The target was a DUF1850 domain-containing protein from Alphaproteobacteria.

Target sequence: MSLCILAAGKTVTLSVAAFTLSWTHSVERTRWQEDWKVTSSGLRVVEARIEGSGAGMEPPEGAVLKEGWWSYAPDVGPQRRVVLAASGATSDGWTLCTVQGCRELGRTAGGPIVLEPCRPDGTSQPR

Starting binder sequence: MSEEKIFERVKKFLEENGFDVSKVKPGSERYKKILELIEKYKNDPKGFAEVLMGFLSKKHSFSAAHFAGAIAELFKD

Modelled complex:
């Protein structure tokens, strides 16, 4: 399985089956993390974690507080693609980490960033 | 896209995600709050999603990345 990242008219291909998205909450300045899998049915989020401030966001029912993080399984089915909202003006971008390393996405102004499973030949679908 | 169209899309999105929109009427506190948020975050859909998740978090086990993407779509023509 391969992950395709489409940004600024370019495509980056990563030979990975899993990735972690993270970002810093704009108001609380706490971290939010999500573990995703690349599957034949699309991108699947398997776990979300919110750093342990309850003040800015109430955790979902069933979330478990462990070692300073609220953890839960998002109730979202597989996604053909995930569009990362890119705001270049005032907030941190997204950090995407895999076994191959981490990269920052969306720190500067630009068009949307799209994540999707690559085609079987390792290329992305045209929009 | 006009702010009126964006407002109605946001209102519908909130309703679909379990927020009680029955008190969102012109002149109401909730109406004014939504307008303020739209203006404040019109160029920051990730930030808007963060605020809206705070309103909705108890009712949904959502993905922030998926939610933020859905919010960004509200501003597209």

All structures and outcomes below were predicted by computation, and none was measured in an experiment.

## Design 1: Glu50Ala

With the swap Glu50Ala in helix 3, the binder was predicted to bind more weakly. Glu50 had rested against target His25 and Ser26, hydrogen bonding to the serine's backbone and side chain. The variant could not be placed reliably, plausibly because a methyl group cannot make those bonds.

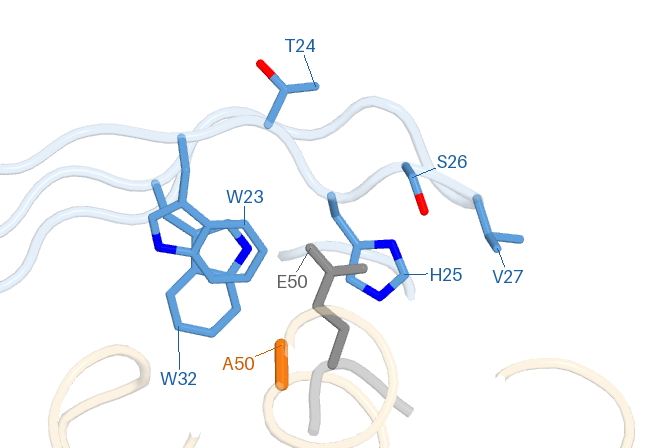
Glu50Ala near target His25 and Ser26, with the old side chain gray, the new one orange and target residues blue. Throughout, dashed lines are the polar contacts of just the one model drawn; the description keeps to bonds found in a majority of the models.

## Design 2: Ala64Gly and His66Ile

Ala64Gly and His66Ile, both in helix 4, were together favored by the calculation, making this design the parent for subsequent swaps. Gly64 kept a backbone hydrogen bond to target Glu34 but lost alanine's contacts with Trp23 and Trp32. Ile66 gave up a hydrogen bond to target Gln79, stayed against Val76 and Gln79, and reached Trp36. Better nonpolar packing was a reasonable explanation, although neither swap was isolated here.

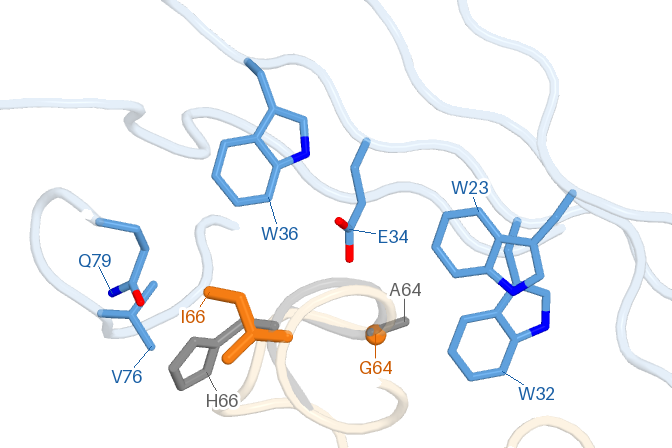
Ala64Gly and His66Ile with target Trp23, Trp32, Glu34, Trp36, Val76 and Gln79.

## Design 3: Ser63Phe

Ser63Phe, in the loop before helix 4, made predicted binding far weaker. Serine had hydrogen bonded to target Glu34, whereas the variant found no dependable binding position. The ring lacks a hydroxyl and may also have been too large.

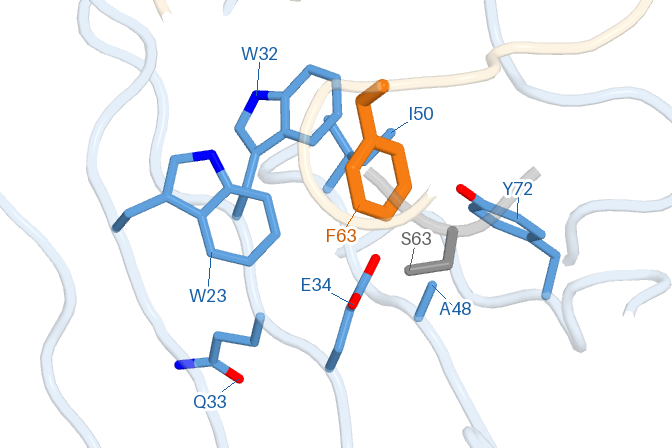
Ser63Phe laid onto the parent's pose, near target Trp32, Glu34 and Tyr72.

## Design 4: Gly47Val

The Gly47Val design was predicted to bind more tightly and became the parent. Glycine in helix 3 had only grazed target Ser26, while valine settled against it, perhaps filling a gap beside that loop. Other contacts shifted too, with binder Lys58 meeting target Glu58 and binder Tyr41 leaving target Val27.

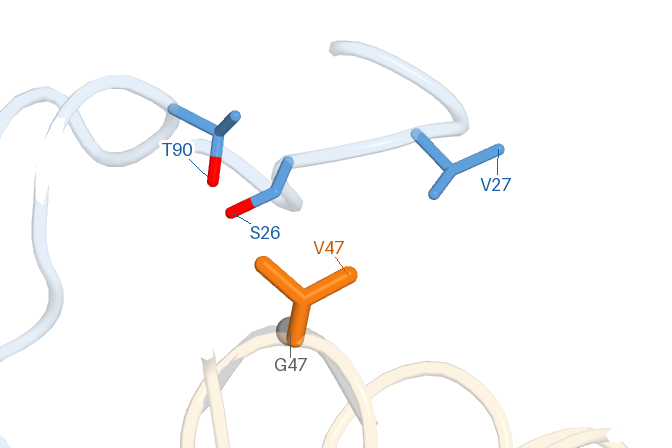
Gly47Val beside target Ser26, Val27 and Thr90.

## Design 5: Gly64Ala

Gly64Ala left predicted binding about the same, and glycine stayed. Alanine recovered its contacts with target Trp23 and Trp32 and kept the backbone bond to Glu34. Since either residue served here, His66Ile had probably supplied the gain in design 2.

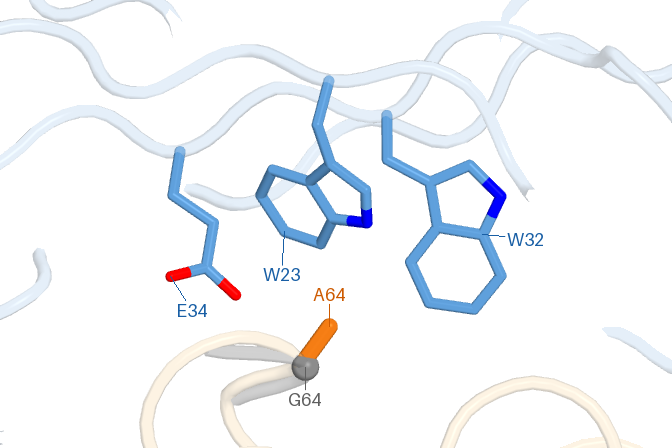
Gly64Ala with target Trp23, Trp32 and Glu34.

## Design 6: Asp44Asn and Glu50His

Asp44Asn and Glu50His together were strongly disfavored by the calculation. The binder's loop residue 44 lost its hydrogen bond to target Ser87. His50 lay against target Trp23 and His25 and bonded to Trp23, but lacked glutamate's hydrogen bonds to His25 and Ser26. Either loss of polar anchoring could have contributed.

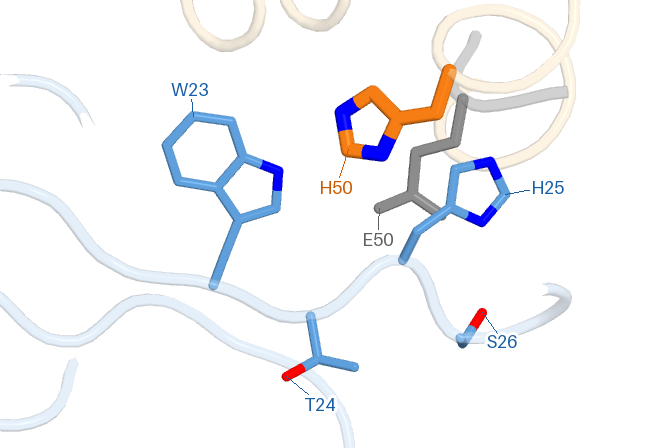
Glu50His with target Trp23, Thr24, His25 and Ser26.

## Design 7: Glu73Lys

Glu73Lys in helix 4 made no appreciable difference to predicted binding and was not kept. Glutamate had only brushed target Val83, and lysine had no consistent partner, suggesting that charge mattered little at this edge.

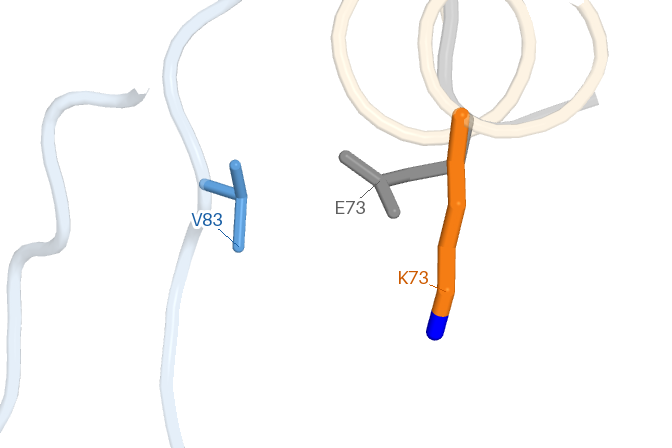
Glu73Lys near target Val83.

## Design 8: Ser61Pro

The loop swap Ser61Pro was expected to give a stronger binder and was carried forward. Like serine, proline touched target Tyr72 and shared a backbone hydrogen bond with Asp75, while neighboring binder His60 gained contact with that aspartate. Proline restricts backbone motion and may have held the loop in a suitable shape.

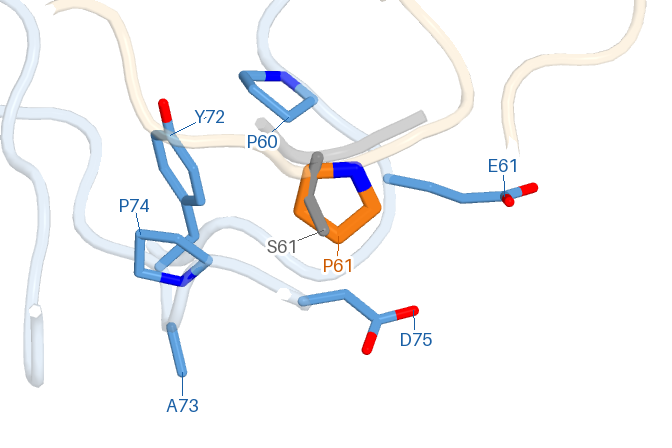
Ser61Pro beside target Tyr72, Pro74 and Asp75.

## Design 9: Ile66Phe

After Ile66Phe, predicted binding was weaker. Phenylalanine met the same target residues as isoleucine, Trp36, Val76 and Gln79, but binder His60 and Phe62 lost contact with target Asp75 and Val76, respectively. The larger ring may have displaced the adjoining loop, at a cost that new contacts elsewhere did not repay.

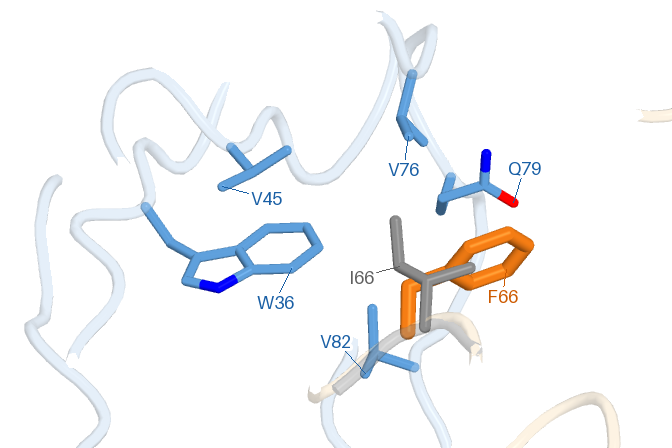
Ile66Phe among target Trp36, Val76 and Gln79.

## Design 10: Ala70Asn

The calculation was indifferent to Ala70Asn in helix 4, so the parent was retained. Neither side chain engaged the target consistently. Binder Glu50 lost its backbone bond to target His25 without evident cost.

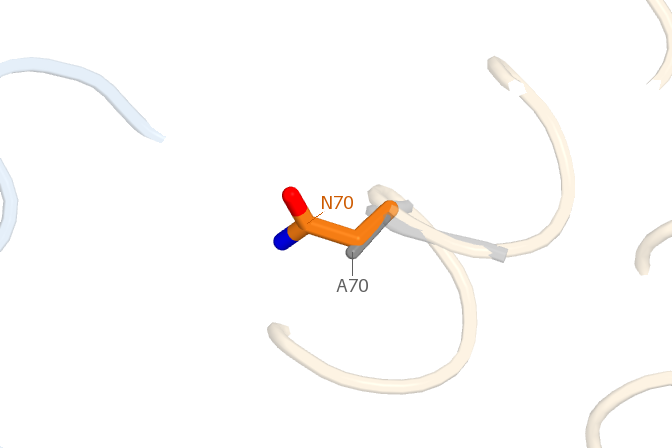
Ala70Asn, with no target residue close enough to be drawn.

## Design 11: Ile66Lys

The Ile66Lys design was predicted to bind far more weakly. Lysine kept contact with target Gln79 but lost Trp36 and Val76. Its charged tip was probably a poor match for the nonpolar surface that isoleucine had covered.

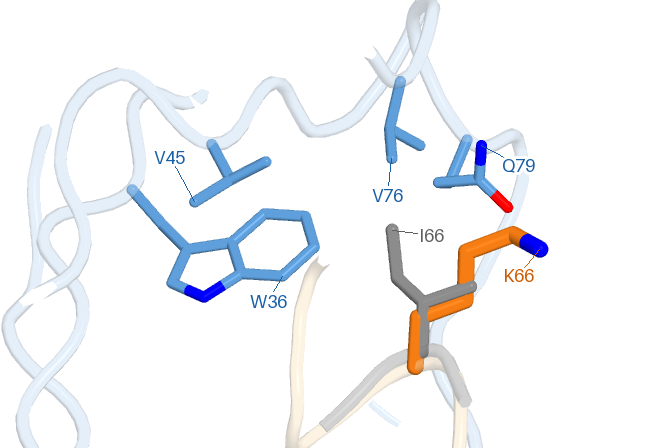
Ile66Lys with target Trp36, Val45, Val76 and Gln79.

## Design 12: Ile66Leu

With Ile66Leu, predicted binding was essentially unchanged, and isoleucine stayed. Leucine held on to target Val76 and Gln79 but missed Trp36, and binder His60 left target Asp75. Neither lost contact therefore seemed essential, and a medium-sized aliphatic side chain appeared to matter more.

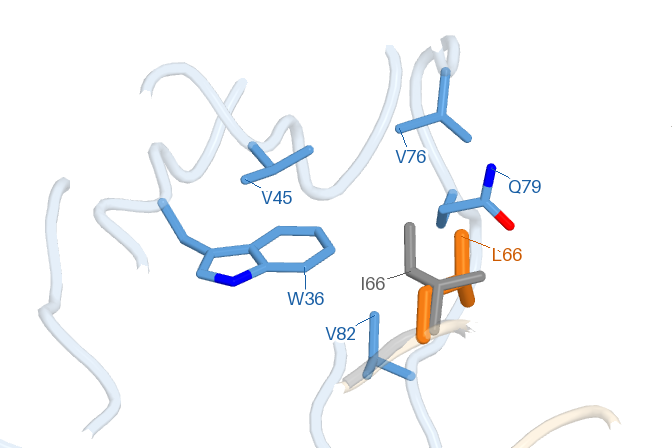
Ile66Leu near target Trp36, Val76 and Gln79.

## Design 13: Ser63Asn

Ser63Asn was heavily disfavored by the calculation. The parent's serine bonded to target Glu34, but no reliable complex emerged with asparagine. Because an amide can also donate hydrogen bonds, the site seemed to depend on serine's size and geometry as well as its polarity.

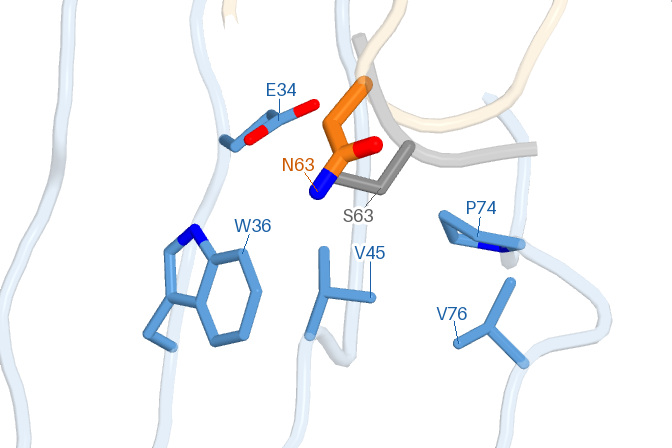
Ser63Asn near target Glu34, Trp36 and Pro74.

## Design 14: Met53Ser

Met53Ser in helix 3 was expected to yield a much weaker binder. Methionine had leaned on target Trp32, whereas serine touched Met57 instead, and binder Lys58, His60 and Phe62 each lost an interaction. The long nonpolar side chain probably covered the tryptophan ring and helped seat the following loop.

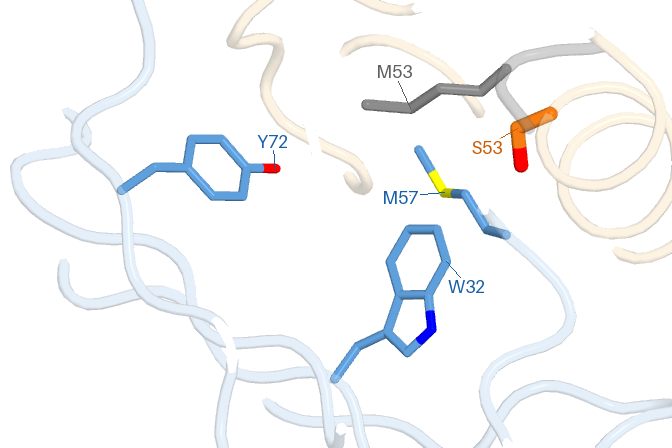
Met53Ser with target Trp32, Met57 and Tyr72.

## Design 15: His60Lys and Pro61Tyr

Combining His60Lys with Pro61Tyr weakened predicted binding. Histidine had rested on target Asp75, but lysine only skimmed Asp75 and Pro60. Tyrosine kept proline's interactions, adding contact with target Pro60 and a hydrogen bond to the backbone of target Glu61. Reduced loop rigidity or poorer packing at binder position 60 may have outweighed these additions, but the swaps could not be separated.

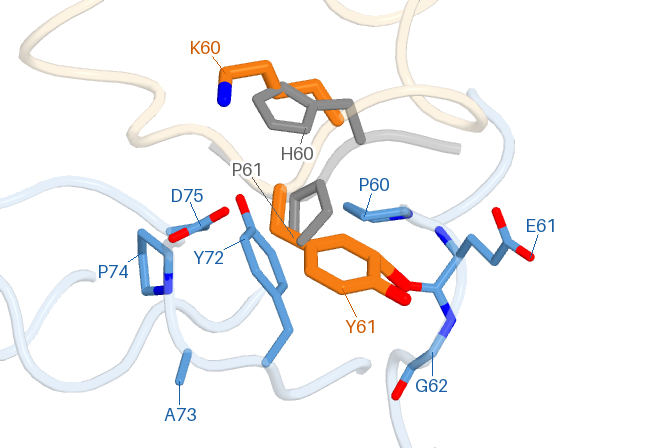
His60Lys and Pro61Tyr near target Pro60, Glu61, Tyr72 and Asp75.

## Design 16: Ala68Ile

Ala68Ile in helix 4 gave stronger predicted binding and was adopted into the parent. Alanine had made no lasting contact, while isoleucine reached target Trp23 and Trp94, probably filling empty space against their rings. Binder Glu73 also came to rest on target Val83.

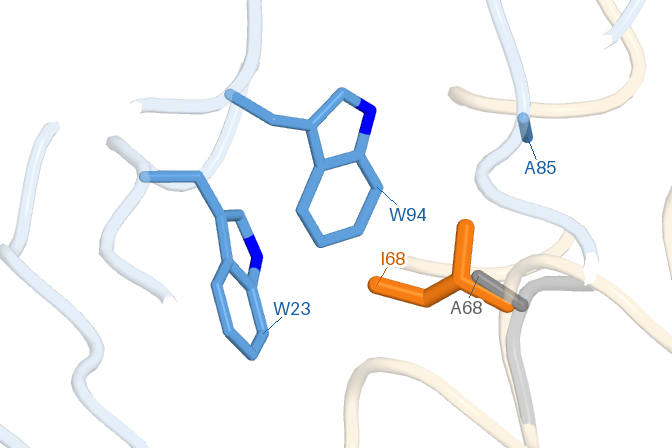
Ala68Ile with target Trp23, Ala85 and Trp94.

## Design 17: Glu50His

Carrying Glu50His as its only new swap, this design was predicted to bind more weakly. Histidine preserved most interactions with target His25 and Ser26, but not the hydrogen bond to the Ser26 backbone, for which a carboxylate may be better suited. Binder Asp44, Lys46 and Lys58 also lost interactions. The penalty was smaller than in design 6, though the different parents left the role of Asp44Asn uncertain.

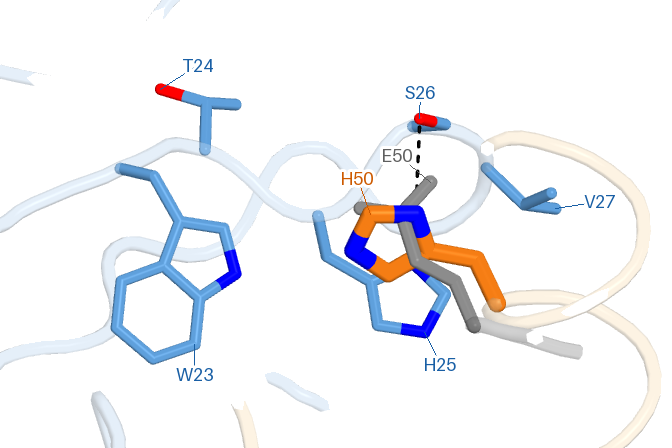
Glu50His beside target His25, Ser26 and Val27.

## Design 18: Pro61Trp

Pro61Trp left predicted binding far weaker. Tryptophan kept the backbone bond to target Asp75 but exchanged contact with target Tyr72 for Pro60 and Glu61. Binder Lys58 lost its contact with target Glu58 and its backbone bond to target Glu61. As with tyrosine, replacing proline with a bulky aromatic residue may have unsettled the loop.

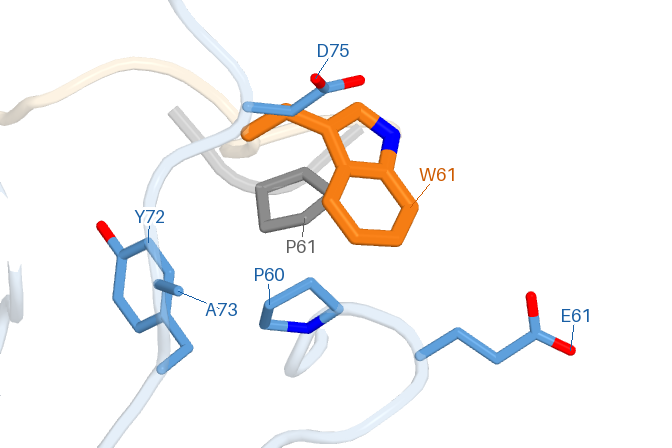
Pro61Trp near target Pro60, Glu61, Tyr72 and Asp75.

## Design 19: Ile68Leu

The Ile68Leu design was predicted to bind about as tightly as the parent, which was retained. Leucine also lay against target Trp23 and Trp94, suggesting that nonpolar bulk mattered more here than the position of the branch.

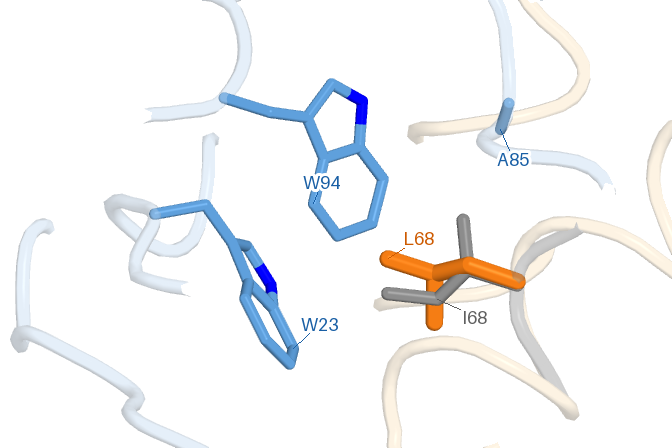
Ile68Leu with target Trp23, Ala85 and Trp94.

## The final design and the target's preferences

Design 16 was the best overall and was predicted to bind far more tightly than the starting binder, with a confidently modelled interface. It carried Gly47Val, Ser61Pro, Ala64Gly, His66Ile and Ala68Ile.

Final binder sequence: MSEEKIFERVKKFLEENGFDVSKVKPGSERYKKILELIEKYKNDPKVFAEVLMGFLSKKHPFSGAIFIGAIAELFKD

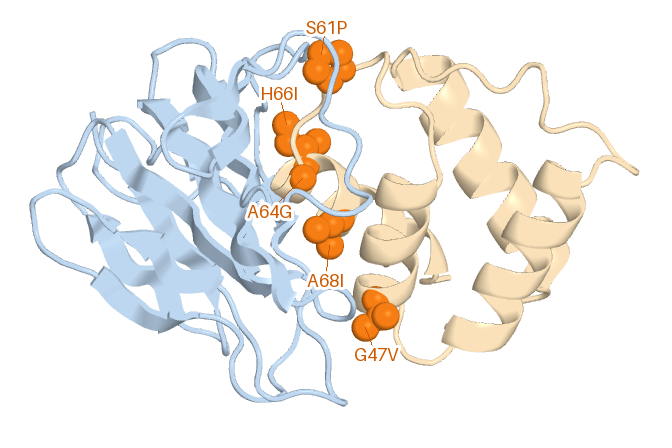
The final complex, with the target pale blue, the binder pale orange and side chains that differ from the start as orange spheres.

The predictions favored aliphatic side chains against the target's tryptophans and nearby nonpolar surface. These were binder Met53 on target Trp32, isoleucine or leucine at 66 near target Trp36 and Val76, and either of the two at 68 against target Trp23 and Trp94. Valine was preferred to glycine at 47, although its contact with target Ser26 did not persist in the final model.

The favored polar anchors were binder Glu50, bonded to target His25 and Ser26, and binder Ser63, which joined backbone bonds from positions 64 and 65 in holding target Glu34. Proline best suited loop position 61, while positions 64, 70 and 73 tolerated the swaps tried. The calculations argued against alanine or histidine at 50, a small polar residue at 53, large aromatics at 61, bulkier replacements for Ser63, and lysine or phenylalanine at 66.